# Shaping a minibinder for a helix-turn-helix regulator

The starting design is a 94-residue minibinder that lays a β-sheet across a helix-turn-helix transcriptional regulator from Parabacteroides.

Target sequence: MNQSVFYRTVKRKIGFYLLPHFFTKTRQKNKIPIPLTPEKEEEEVIRLLKSPKYLHNPNLTLKILASGLGMNATSLSLYFSQQLGMRFPEYVTALRLDEAEILLLNSDIKVIDVSELVGFQTSSSFYLAFNTRHHMPPLQWRKKMKAKS

Starting binder: MIEVVRHVFAGNYLYIIFKFRDEDGDEYTAIFRADIEDGKIVGVKVKVRPDDSEEDEEAEVSEDLDGIVEEIVKAGLKKAKELIKKRKEEEERR

Computed backbone of the complex, before any changes:
Amino acid sequence: MNQSVFYRTVKRKIGFYLLPHFFTKTRQKNKIPIPLTPEKEEEEVIRLLKSPKYLHNPNLTLKILASGLGMNATSLSLYFSQQLGMRFPEYVTALRLDEAEILLLNSDIKVIDVSELVGFQTSSSFYLAFNTRHHMPPLQWRKKMKAKS
Amino acid sequence: MIEVVRHVFAGNYLYIIFKFRDEDGDEYTAIFRADIEDGKIVGVKVKVRPDDSEEDEEAEVSEDLDGIVEEIVKAGLKKAKELIKKRKEEEERR
């Protein structure tokens, strides 16, 4: 009997895009872009980060997100640390764990598949992050939380 | 024959879980994920796993399942469009 797991991605047509020319102005003055309001800028950053192009990409980097926002990476790094109060990798991990919990509670999807679906590059990093948040492994957490409901 | 078992909305993603049996009667689970942006599907991912596999077991793709994956993609897209439309209509009634 063949046991198989595979991925198939159906991509939509990708539009043509031109390289932006405004990045040089941002770097020249060592200025951090001033947000219009903290709430509005946070919504835009978080909305793009949560979009399918970014959050579930296991190769997501700060530079990739910065490019999508039209910001330089240094400015975006400061935004996370200063305005959101945590470093970019920790914030991404938190978002992925939030989604993983939904899947663990609302389905019987195997834990290792949950980790891959929400964008962890390795199962080891998922188990470590999950244990850091919940102080127990994901399968044990799933069983405990389903027993309460 | 493939059967929809449940669906889960999580963030900008819709997961649809399918069950099916192969010729030998072995049971499988397929996970269809629709990536949603502005109410539209912009990407699809499918993962298939035997039901008797271990929790942490990594499985290889089988050529015997390629036809079923195509069926899952078609059924998943149809069901996802229905579910997204239904959710949008319910939100508009508010």

Every structure here is a prediction, and every effect on binding is computed from those models, not measured.

Binder Val8, Tyr15, Ile17 and Ile31 cover a hydrophobic patch formed by target Leu103, Ile109 and Leu117. On one side, binder Asn12, Tyr13 and Arg33 meet the target loop carrying Pro52 and His56. On the other, binder Lys47 and Arg49 form salt bridges with target Asp113. Each design is compared with its parent sequence, the best one so far.

## The first and second strands, and the helix

Q: What does A10R+V69I do to the starting design?

A: Predicted binding is greatly reduced, and the binder can no longer be placed reliably. Binder Ala10 sits against target Glu99 and Ile102, whereas Val69, in the binder's helix, has no lasting contact. Arginine may be too large for the alanine's space despite the nearby negative charge, though the pair does not isolate that effect.

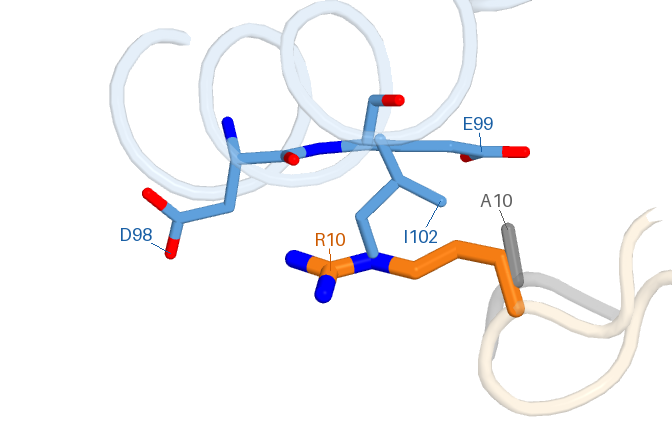
A10R laid onto the parent's pose near target Asp98, Glu99 and Ile102, with the old side chain gray, the new one orange and target residues blue. Each close-up shows one of several predicted models, with close polar atoms joined by dashes; the text counts only contacts that most of the models share.

Q: How about V4L, earlier in the first strand?

A: It is predicted to be roughly neutral, and the parent sequence stays. The binder settles differently, but neither valine nor the longer leucine keeps contact with the target.

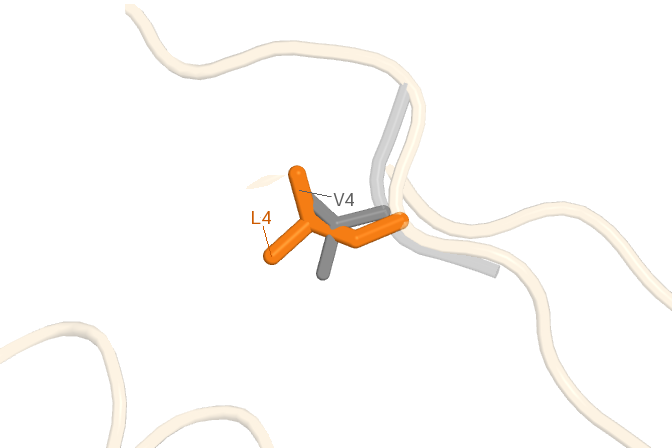
V4L, with the old binder laid onto the new pose and no target residue near enough to draw.

Q: What happens when I17F puts an aromatic ring on the second strand?

A: Predicted affinity is much lower. Binder Ile17 rests against target Ile109; phenylalanine keeps that neighbor and also reaches target Ser107 as the binder moves. The rigid ring may fit only by displacing the sheet, so an added contact need not mean a better fit.

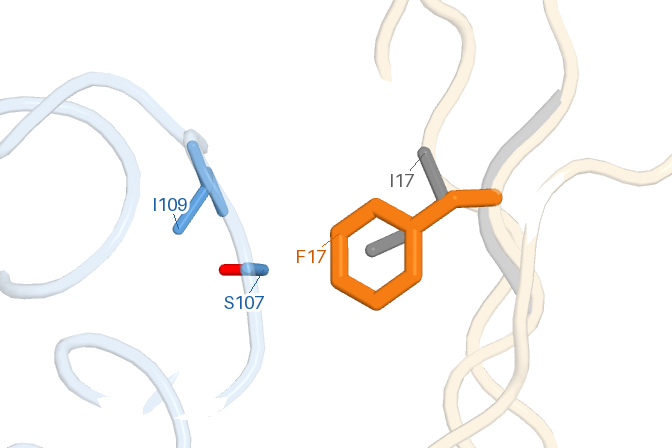
I17F beside target Ser107 and Ile109, with the old binder laid onto the new pose.

## The long loop and its neighbors

Q: How does A59V+S62P, in the loop after the fourth strand, fare?

A: This design is predicted to bind more tightly and becomes the parent sequence. Binder Ala59 lies against target Ser4, while Val59, in an altered pose, only grazes target Lys13 and Ile14. Binder position 62 has no stable contact either way. Proline might stiffen the loop, but the contacts do not explain the gain, and neither mutation can be credited alone.

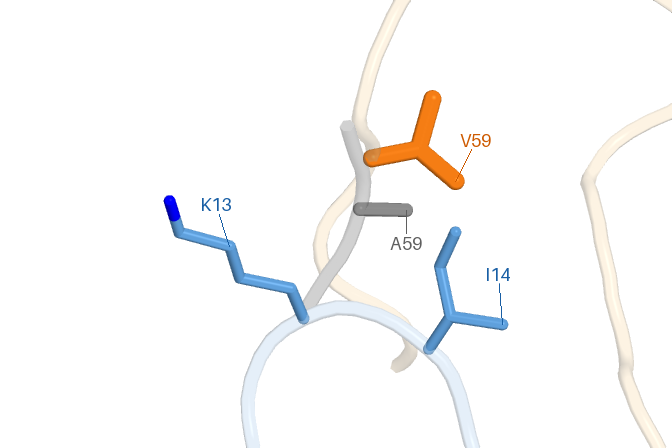
A59V near target Lys13 and Ile14, with the old binder laid onto the new pose.

Q: With those mutations carried forward, what does V69M do in the helix?

A: Predicted binding is essentially unchanged, and Val69 stays. Methionine is longer and more flexible, yet it engages the target no more consistently than valine.

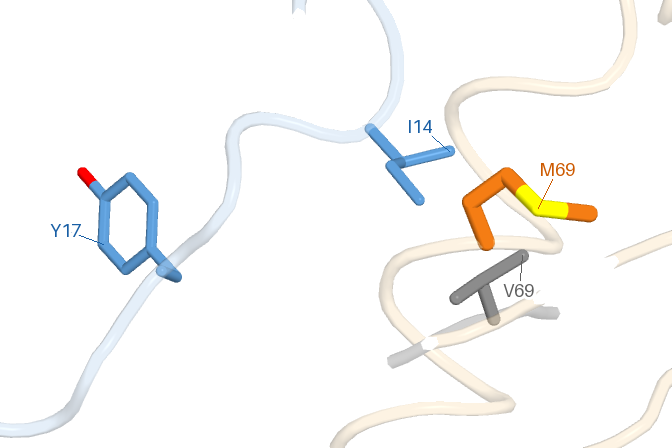
V69M with target Ile14 and Tyr17.

Q: What if E57M+E58Y replaces neighboring acidic residues in the loop?

A: The pair is predicted to be strongly deleterious. Both glutamates brush target Ile112; afterward, Met57 skims target Phe6 and Tyr58 finds no regular partner. The binder moves, and although its Ile31 gains target Asp113, its Val42 leaves target Pro52. Binder Glu55 also loses its contact with target Lys110 and its hydrogen bond to the backbone of target Val111, so the cost may be largely indirect.

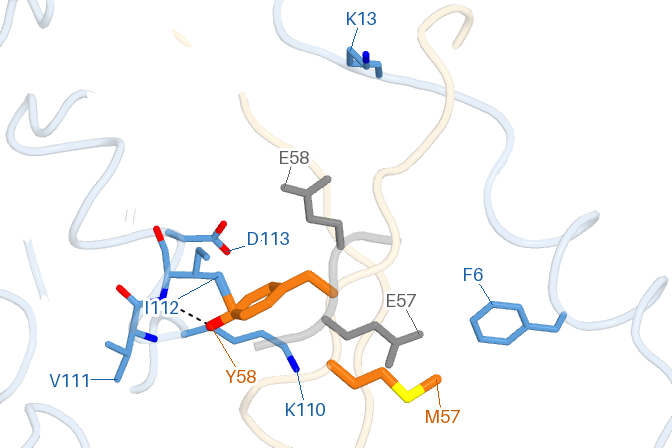
E57M+E58Y with target residues including Phe6, Lys110, Val111 and Ile112.

Q: And S53Q+E60W, in the same loop?

A: Predicted affinity is far lower. Binder position 53 has only a glancing contact with target Lys110 in either form, but Trp60 gives up the contact Glu60 makes with target Lys13. Binder Glu55 again suffers, losing its contact with target Leu139 and its salt bridge to target Arg142. This suggests that the loop matters partly for how it presents Glu55.

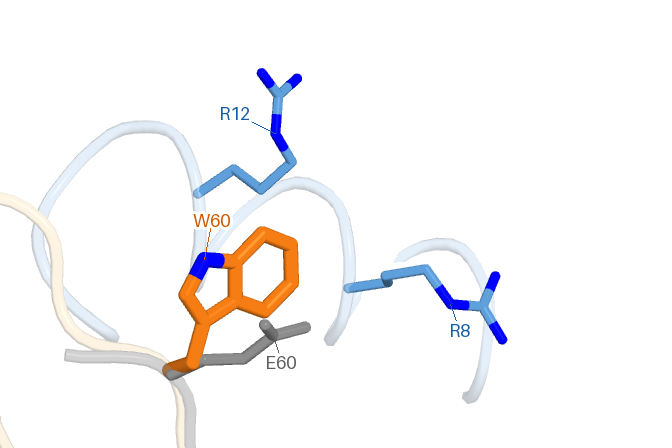
E60W near target Arg8 and Arg12, with the old binder laid onto the new pose.

Q: What follows from K47M+E60D, which removes a charge from the fourth strand and shortens a loop side chain?

A: Predicted affinity is about the same, so neither mutation is kept. Binder Lys47 forms salt bridges with target Asp113 and Glu116; methionine cannot, but lies against both and against target Leu117. Binder Asp60 lets go of target Lys13, while binder Ala10 and Tyr15 pick up target Glu99 in the adjusted pose. The gains plausibly offset the losses.

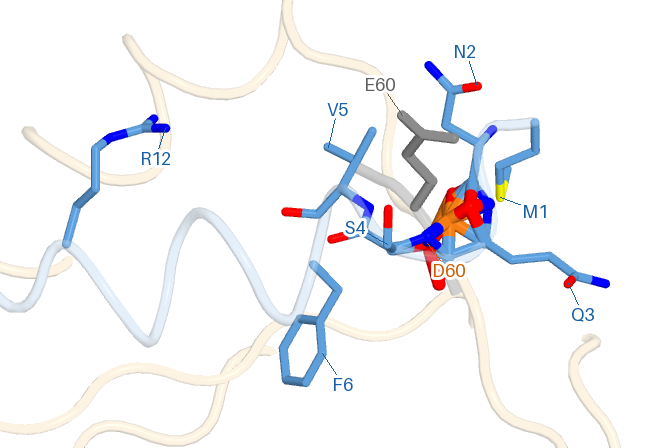
E60D with the target's Met1 through Phe6 and Arg12.

## The third and fourth strands, and the helix

Q: What is the effect of I31A+E37D, which shortens side chains on the third strand?

A: The design is predicted to bind more weakly. Binder Ile31 spans target Ile109 and Leu117, whereas alanine reaches only Ile109. Asp37 loses the faint contact of binder Glu37 with target Pro52. New hydrogen bonds appear elsewhere, but binder Glu55 stops leaning on target Val111. Thinner coverage of the hydrophobic patch is a likely cause, although the mutations are not tested separately.

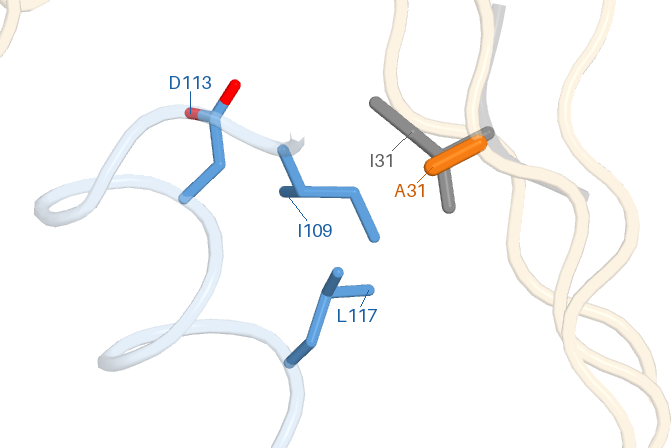
I31A with target Ile109, Asp113 and Leu117.

Q: Does E70N, in the helix, make a difference?

A: Predicted binding is practically unchanged, and the parent sequence stands. The binder repositions, but neither glutamate nor uncharged asparagine holds a target contact here.

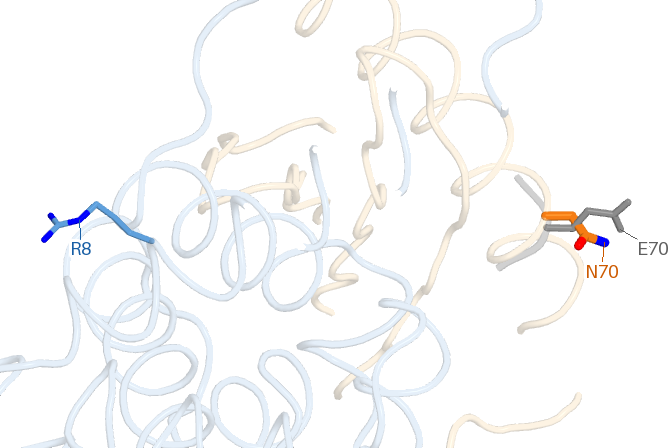
E70N with target Arg8.

Q: What comes of placing arginines on the sheet with I31R+K45R?

A: Predicted binding is sharply reduced, and no trustworthy arrangement of the complex emerges. In the parent, binder Ile31 contacts target Ile109 and Leu117, and binder Lys45 also meets Leu117. K45R conserves charge, while I31R brings a charge onto a hydrophobic patch. That makes I31R the likelier culprit, though only by inference.

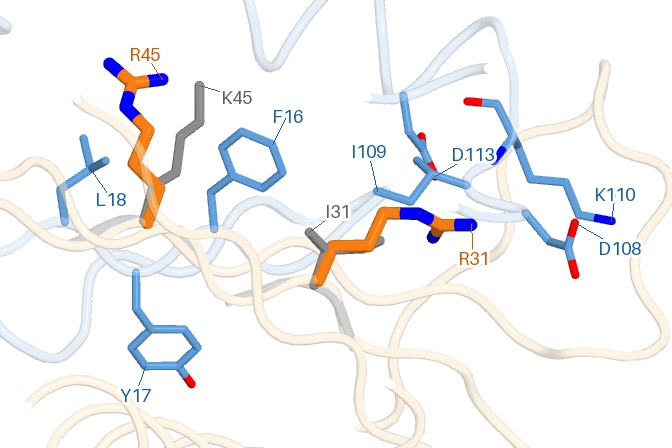
I31R+K45R laid onto the parent's pose, with target residues including Tyr17, Ile109 and Asp113.

Q: How does R33N+K45Y compare with the parent sequence?

A: Predicted affinity is lower. Binder Arg33 hydrogen-bonds to target His56 and the backbone of target Leu117, while the shorter asparagine hardly reaches His56. Binder Tyr45 keeps target Leu117, adds Lys11 and hydrogen-bonds to Glu116, but the binder shifts and its Asn12 leaves target Pro52. The new contacts apparently fail to make up for those lost.

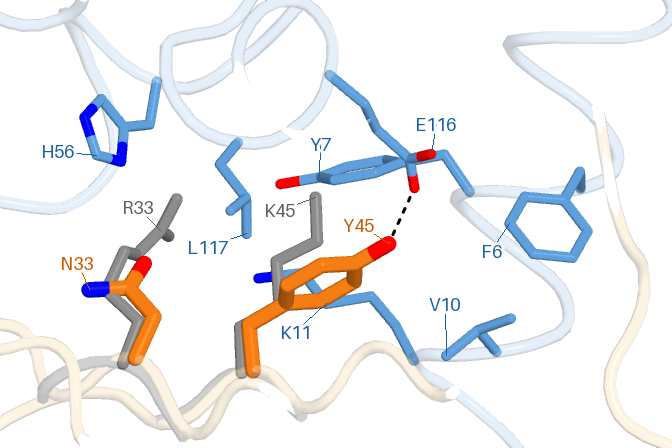
R33N+K45Y with target residues including Lys11, His56, Glu116 and Leu117.

## Around target His56, Leu117 and Val111

Q: What does R33K, exchanging one positive side chain for another, do?

A: Predicted binding is improved, and this design becomes the parent sequence. Lysine preserves the hydrogen bonds to target His56 and the Leu117 backbone and, as the binder resettles, rests against Leu117 as well as His56. Its slimmer tip may fit this site better than arginine's broad guanidinium group.

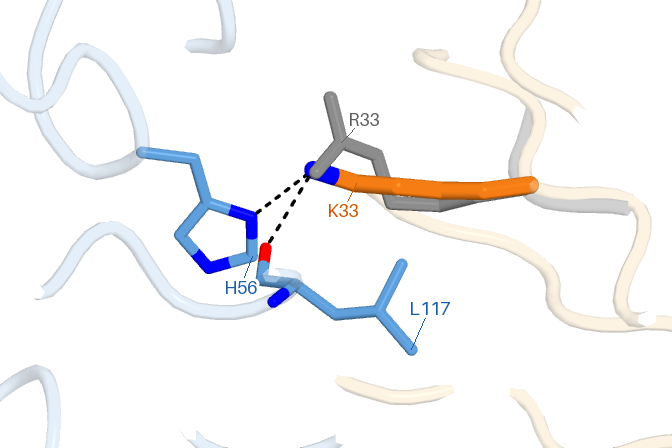
R33K with target His56 and Leu117.

Q: What about E55D, exchanging one negative side chain for another?

A: It is predicted to be about neutral and is not carried forward. Binder Glu55 contacts target Lys110, Val111 and Leu139, hydrogen-bonds to the Val111 backbone and forms a salt bridge with Arg142. Of these partners, aspartate keeps only Lys110, but in a changed pose its backbone hydrogen-bonds to that of target Ile112. This alternative attachment may compensate.

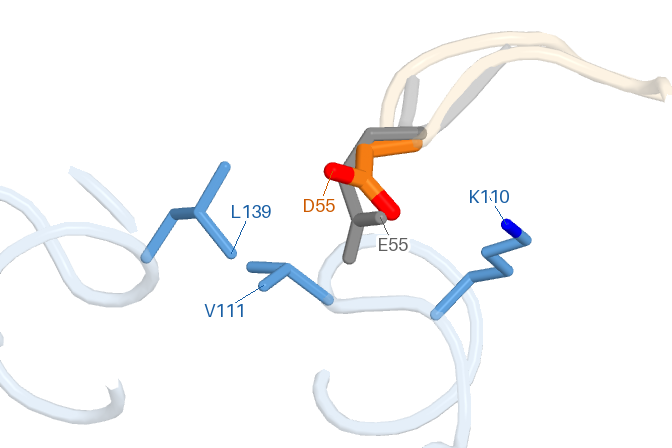
E55D near target Lys110, Val111 and Leu139, with the old binder laid onto the new pose.

Q: What happens when K33L offers a hydrophobic side chain?

A: The design is predicted to bind more weakly, so Lys33 stays. Leucine still touches target His56, but its side chain cannot hydrogen-bond, and contact with target Leu117 disappears. As the binder moves, its Tyr13 and Tyr15 gain hydrogen bonds, while its Asn12 loses target Lys50 and Pro52 and its Lys45 loses a salt bridge to target Glu116. Position 33 seems to need both reach and a hydrogen-bond donor.

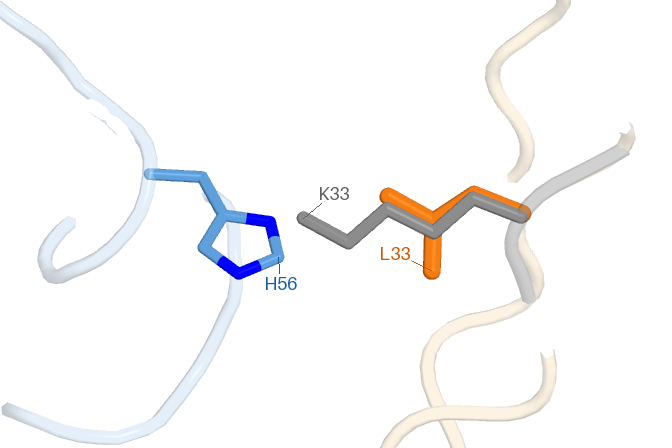
K33L beside target His56, with the old binder laid onto the new pose.

## The interface as a whole

The best design carries R33K+A59V+S62P. Its predicted affinity is much higher than that of the starting design, and its interface is modelled with confidence.

Final binder: MIEVVRHVFAGNYLYIIFKFRDEDGDEYTAIFKADIEDGKIVGVKVKVRPDDSEEDEEVEVPEDLDGIVEEIVKAGLKKAKELIKKRKEEEERR

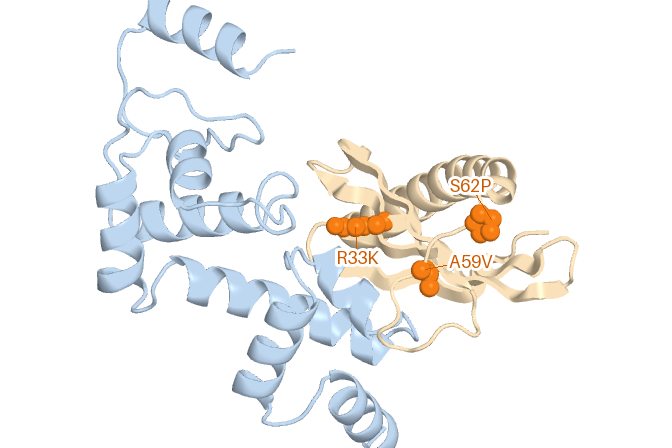
The final complex, with the target pale blue, the binder pale orange and side chains that differ from the start as orange spheres.

The predictions favor a sheet that covers target Leu103, Ile109 and Leu117 with binder Val8, Tyr15, Ile17 and Ile31. Avoid phenylalanine at binder position 17; paired mutations also argue against alanine or arginine at 31 and arginine at 10. At position 33, they favor a long, positive hydrogen-bond donor that links target His56 to the Leu117 backbone, with lysine ahead of arginine.

Around that core, binder Lys45, Lys47 and Arg49 complement target Asp113 and Glu116, although the charge at 47 appears replaceable. In the binder's long loop, the predictions favor Val59 together with Pro62, accept either acidic residue at 55, and disfavor the bulky paired substitutions that loosen Glu55 from the target.